# Side-chain changes in a minibinder against a KilA-N domain-containing protein

A lone arginine stands out among the aromatic, aliphatic and polar side chains of a mostly helical site on the target, a KilA-N domain-containing protein. Its partner here is a 65-residue minibinder. All structures and effects on binding come from calculation rather than experiment.

Target: MNAVGITSRSGRGGGTYAHSDIAFEFASWISPEFKLYIIQDYQRLKQEEAYKNQIEWRANRYLSKLNYGFQTDAVKEHIVPTITPAQQRYAYANEADLVNVAVFGMTAKQFQKQFPNKEGNLRDNASIEELLVINNIQLLNSEMIKSGIDSPTRLKELNRIAKEQYQTLVNNNQKALQELKKLDNK

Starting binder: EISVKELEKEFEKRVKGVKMKPLLSKLFKIIIKAYENTDDKEDKAAFKLAMIYAIANTEFFKKLQ

Predicted complex (target, then binder):
Amino acid sequence: MNAVGITSRSGRGGGTYAHSDIAFEFASWISPEFKLYIIQDYQRLKQEEAYKNQIEWRANRYLSKLNYGFQTDAVKEHIVPTITPAQQRYAYANEADLVNVAVFGMTAKQFQKQFPNKEGNLRDNASIEELLVINNIQLLNSEMIKSGIDSPTRLKELNRIAKEQYQTLVNNNQKALQELKKLDNK
Amino acid sequence: EISVKELEKEFEKRVKGVKMKPLLSKLFKIIIKAYENTDDKEDKAAFKLAMIYAIANTEFFKKLQ
């Protein structure tokens, strides 16, 4: 598996990315205007950017944990009965790593080796954009498992979809930053 | 402000005909229950926003059909 997705996730920029219907639809629902509408319910309690980022991150981390549960249910029902008892010990970790590789280009173990000083696991250190992608990829992986699609095919397709979604989310944030820069300079 | 009832109505509208409806419905029910079972304002805000992201997921999966 090529690690090109990691470079894109690091926000190195420079890449142009054409909109797709799927990416555009997703960005419309996660648009800054829609996010601001919901967060403003609690604006009088906290007016700081850190508070808004905390609420948004907490929502997506919660969804990530919930969707992980849906994935483990699918593994228990559809994979565990088809493998040996020795293989069952690793089935859940292998599926978690399939999603990690599809989205981040690395396993949990590779993350620990590459970033030994960071607290928490790979997903605890994920950006909001990465969490949004993980949420969709875990749900889709759960359904692909139920449909009997093999692991190599799932990884290839999920990686393609993850790259497309991630690039669209990053491009939308860059457009918002460009608009703010225009206001700052004039 | 948008209410949980309005979010639920929007969710139901968006999951009509979606192949992954059973999974998305299960997701949304659990988030509603989490919202109802806490008195913490920050948790309520986070769970409400999670409902919005769940609604966005229906649009994503609708396009993948």

Each mutant is made from, and compared with, the best design so far, called the reference.

## Y53E

Y53E, in the binder's third helix, is predicted to be harmful. Tyr53 hydrogen-bonds to target Glu56 and lies against Ala59, Asn60, Leu63 and Leu132, whereas the mutant cannot be placed reliably. Glutamate probably suffers both from covering less nonpolar surface and from facing another acid.

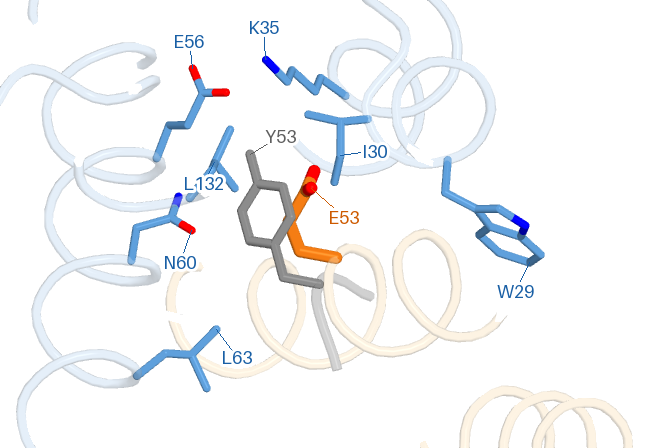
Y53E laid onto the reference pose, with the old side chain gray, the new one orange and target residues, including Glu56, Leu63 and Leu132, blue. Dashes in these pictures mark polar contacts in a single prediction; the description keeps to bonds found in a majority of the models.

## R14Q

R14Q, in the first helix, leaves the prediction about level. Arg14 has no consistent partner on the target, while Gln14 touches target Ile30. That contact brings no evident benefit, and arginine stays.

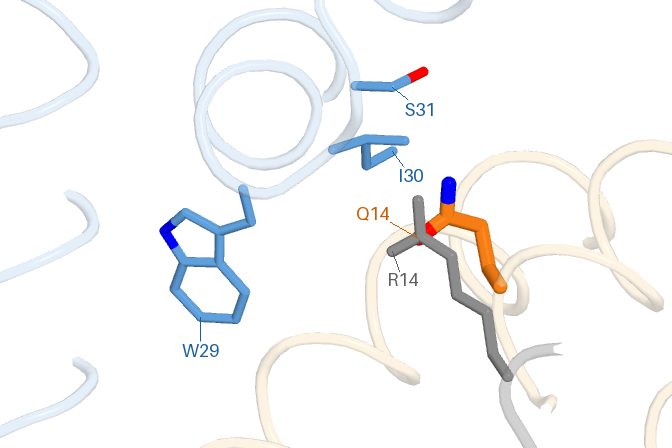
R14Q beside target Trp29, Ile30 and Ser31.

## I2R and F60R

Together, I2R and F60R come out far behind in the prediction. In the reference, binder Ile2 rests on target Tyr37, and binder Phe60 meets target Asn136, Ile161 and Gln165. No dependable binding arrangement emerges for the mutant. Burying charge in place of hydrophobic groups is a likely cost, though the blame cannot be divided between the changes.

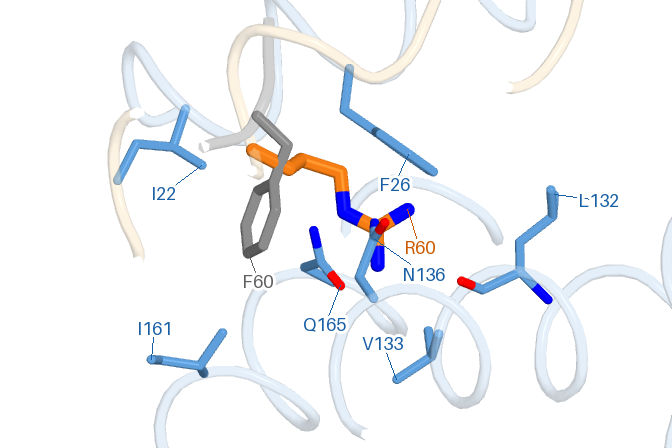
F60R overlaid on the reference pose, near target Asn136, Ile161 and Gln165.

## E42L

With E42L, in the third helix, the modelled interface improves greatly. Glu42 touches target Tyr51 and Ile55, hydrogen-bonds to Gln54 and forms a salt bridge with Arg58. Leu42 gives up both polar links and nestles against Tyr51, Ile55 and Arg58. The patch seems to reward nonpolar cover, perhaps because glutamate's bonds do not repay the cost of shedding water. This mutant becomes the reference.

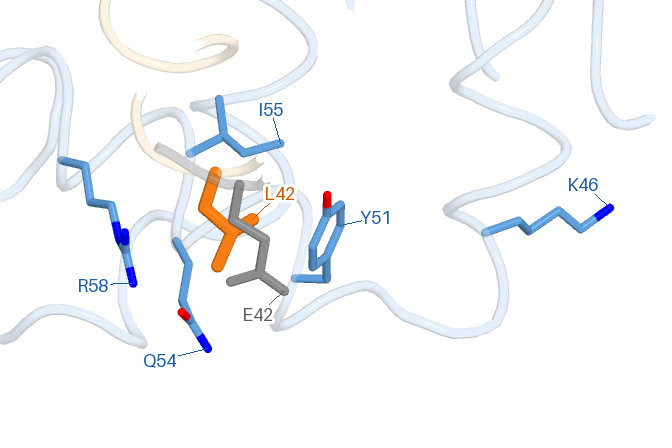
E42L among target Tyr51, Gln54, Ile55 and Arg58.

## L49I

The predicted effect of L49I is strongly negative. Leu49, midway along the third helix, contacts target Ile55, Glu56 and Ala59, and isoleucine no longer reaches Glu56. Elsewhere, binder Asp40 loses its salt bridge to target Arg58, while binder Glu1 gains one to target Arg44. Isoleucine branches closer to the backbone, which may shift how the helix sits despite the unchanged size.

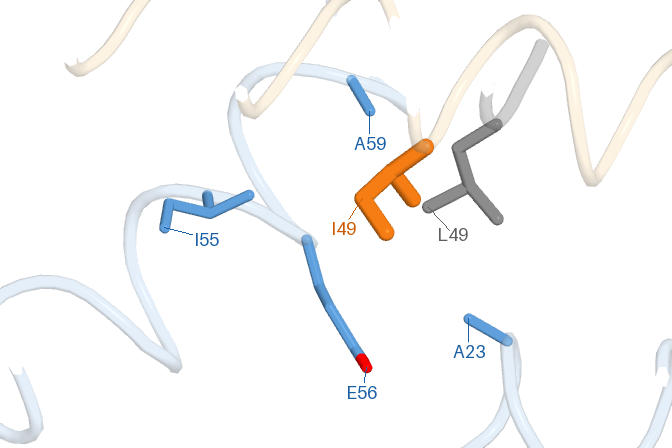
L49I facing target Ile55, Glu56 and Ala59.

## L49R and N57W

Combining L49R with N57W is predicted to be severely damaging. The reference fits Leu49 against target Ile55, Glu56 and Ala59, and its Asn57 hydrogen-bonds to target Asn136. The mutant's placement is too uncertain to read contacts from. A buried charge at 49, a bulky ring at 57, or both could be responsible.

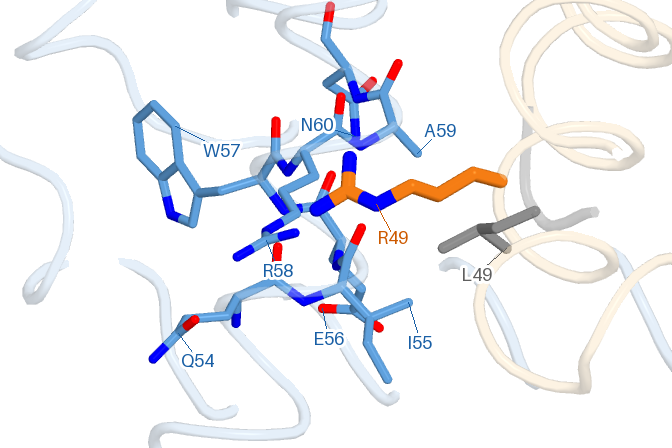
L49R superimposed on the reference pose, by target Ile55, Glu56 and Ala59.

## L42G

L42G makes the modelled interface deteriorate sharply. Glycine has no side chain to replace leucine against target Tyr51, Ile55 and Arg58, and no trustworthy complex results. Lost packing is a plausible cause, possibly compounded by glycine's tendency to loosen helices.

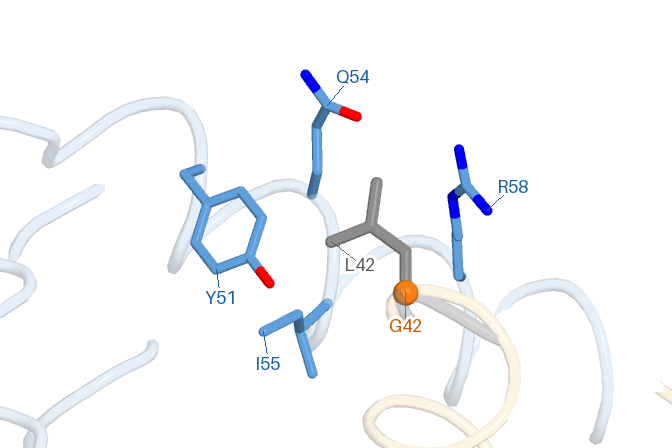
L42G placed on the reference pose, with target Tyr51, Ile55 and Arg58.

## E1M and I30K

The mutant carrying E1M and I30K comes out ahead in the prediction. Glu1 has no lasting contact in the reference, whereas Met1 touches target Asp41. In the second helix, Lys30 keeps isoleucine's contacts with target Leu66 and Phe70 and adds a backbone hydrogen bond with target Tyr62. Binder Leu27 loses touch with target Leu139.

Removing an acid near Asp41 may help, and lysine's hydrocarbon stem can apparently stand in for isoleucine, but neither change is tested alone. Both pass into the new reference.

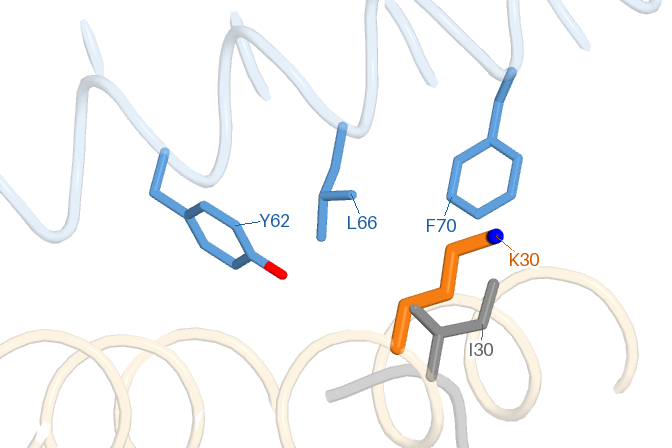
I30K next to target Tyr62, Leu66 and Phe70.

## L42E and A46K

L42E with A46K has a large negative predicted effect. Binder Leu42 covers target Tyr51, Ile55 and Arg58, and binder Ala46, a helical turn away, tucks against target Ile55, Arg58 and Ala59. The mutant finds no convincing position. Glutamate has already ranked well below leucine at 42, and lysine may crowd alanine's space and repel Arg58, although its own share is unknown.

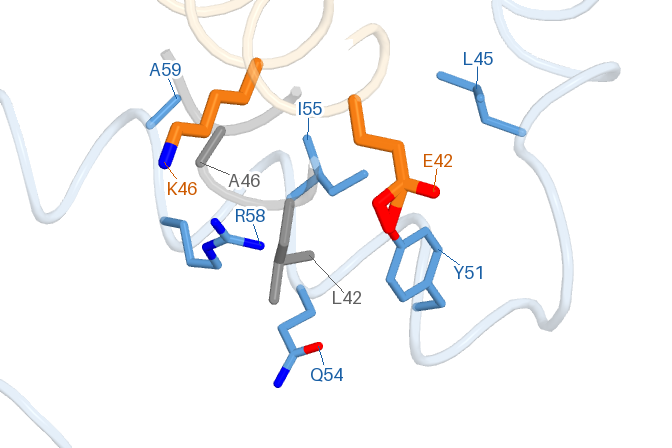
A46K and L42E with target Tyr51, Ile55, Arg58 and Ala59.

## I2M

I2M, in the binder's N-terminal loop, is predicted to be harmless but no gain. Both side chains lean on target Phe34 and Tyr37, suggesting that these rings accept more than one hydrophobic shape. The reference keeps Ile2.

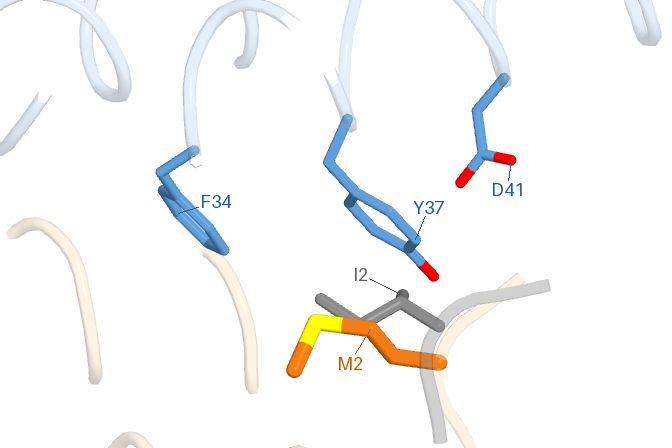
I2M alongside target Phe34, Tyr37 and Asp41.

## L49F

L49F falls behind in the prediction. Phe49 holds on to target Ile55 but loses Glu56 and Ala59. Binder Met1 also parts from target Asp41, and binder Ala46 from target Ile55. The ring may be too bulky to seat, and together with L49I this suggests that shape matters here beyond hydrophobicity.

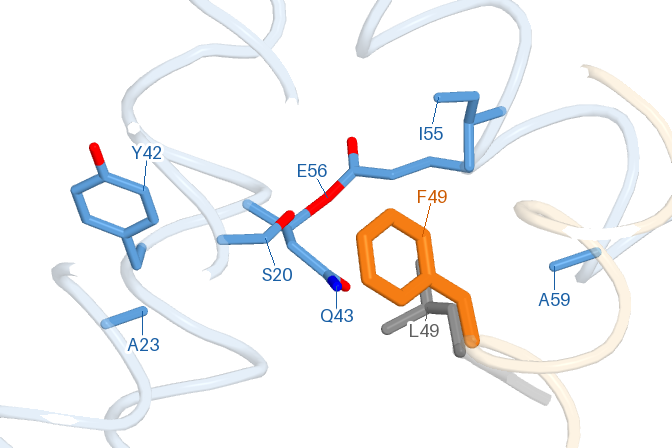
L49F near target Ile55, Glu56 and Ala59.

## N57Q

The predicted effect of N57Q, in the third helix, is neutral. Glutamine preserves asparagine's hydrogen bond to target Asn136, so there appears to be room for a longer amide. The change is not kept.

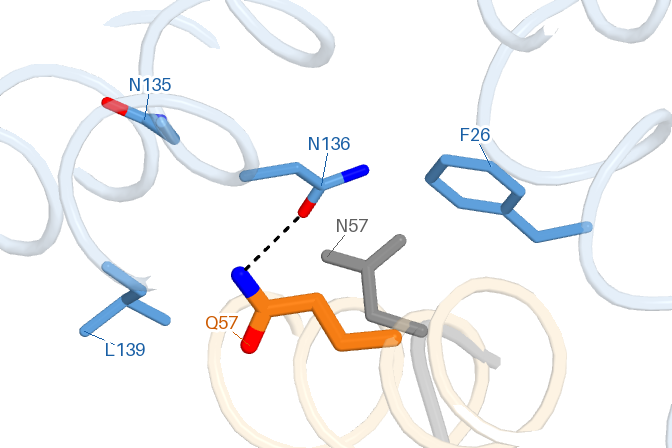
N57Q with target Phe26, Asn135, Asn136 and Leu139.

## N57H

N57H is predicted to be tolerated, ranking about even with the reference. Histidine also hydrogen-bonds to target Asn136 and adds some packing against it. The shared bond may explain why asparagine, glutamine and histidine fare alike. Binder Asn57 remains.

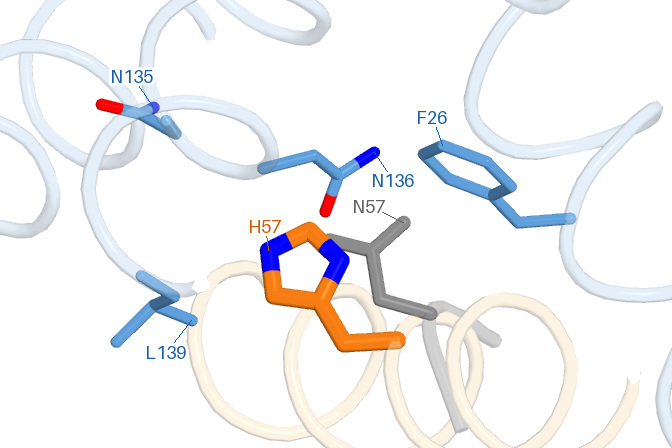
N57H beside target Asn136, with Phe26 and Leu139.

## M20R and F60I

The modelled interface deteriorates when M20R is paired with F60I. From a binder loop, Met20 reaches target Leu139, Leu140 and Glu143, while Arg20 retains only Glu143. Ile60 keeps phenylalanine's contacts with target Trp29 and Gln165, but binder Phe61 slips away from target Asn136. Reduced cover of the leucines is a plausible cost, though the smaller side chain at 60 could also contribute.

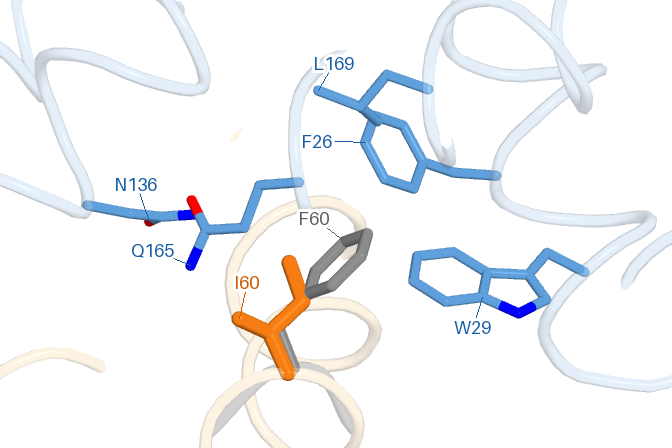
F60I among target Trp29, Asn136, Gln165 and Leu169.

## L27Y

L27Y, in the second helix, is predicted to be advantageous. Leu27 contacts target Leu66 and Phe70. Tyr27 keeps both, extends to Leu63 and Leu139, and hydrogen-bonds to Asn67, while binder Met20 gives up target Leu139. A ring tipped with a hydroxyl seems well matched to this nonpolar patch with an amide in it. The change is carried forward.

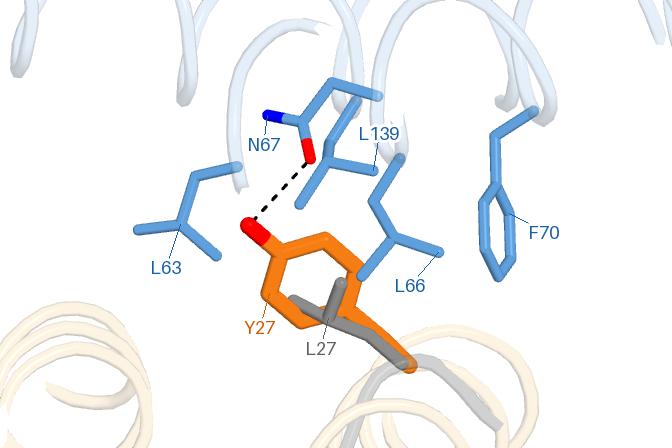
L27Y surrounded by target Leu63, Leu66, Asn67, Phe70 and Leu139.

## E1M, L27Y, I30K and E42L together

The best design overall carries these four changes. It comes out far ahead of the start in the prediction, and its interface is modelled with confidence.

Final binder: MISVKELEKEFEKRVKGVKMKPLLSKYFKKIIKAYENTDDKLDKAAFKLAMIYAIANTEFFKKLQ

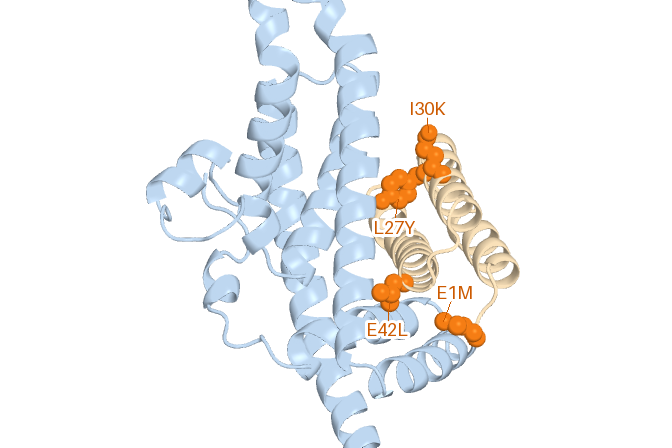
The final complex, target pale blue and binder pale orange, with the side chains from E1M, L27Y, I30K and E42L as orange spheres.

## What this target wants

The predictions favor a largely hydrophobic face on the binder's third helix. Leu42, a small Ala46 and Leu49 gather around target Ile55, Tyr53 lies against target Leu63 and Leu132, and Phe60 and Phe61 extend the surface. Binder position 57 accepts a modest polar side chain that hydrogen-bonds to target Asn136.

On the second helix, they favor Tyr27, which combines broad packing with a bond to target Asn67. Binder Met1 and Lys30 are supported only as a pair, and position 2 takes isoleucine or methionine.

They disfavor glutamate at binder positions 42 and 53, glycine at 42, and isoleucine or phenylalanine at 49. Positive charges at 2, 20, 46, 49 and 60 also look risky, although that evidence comes only from double mutants.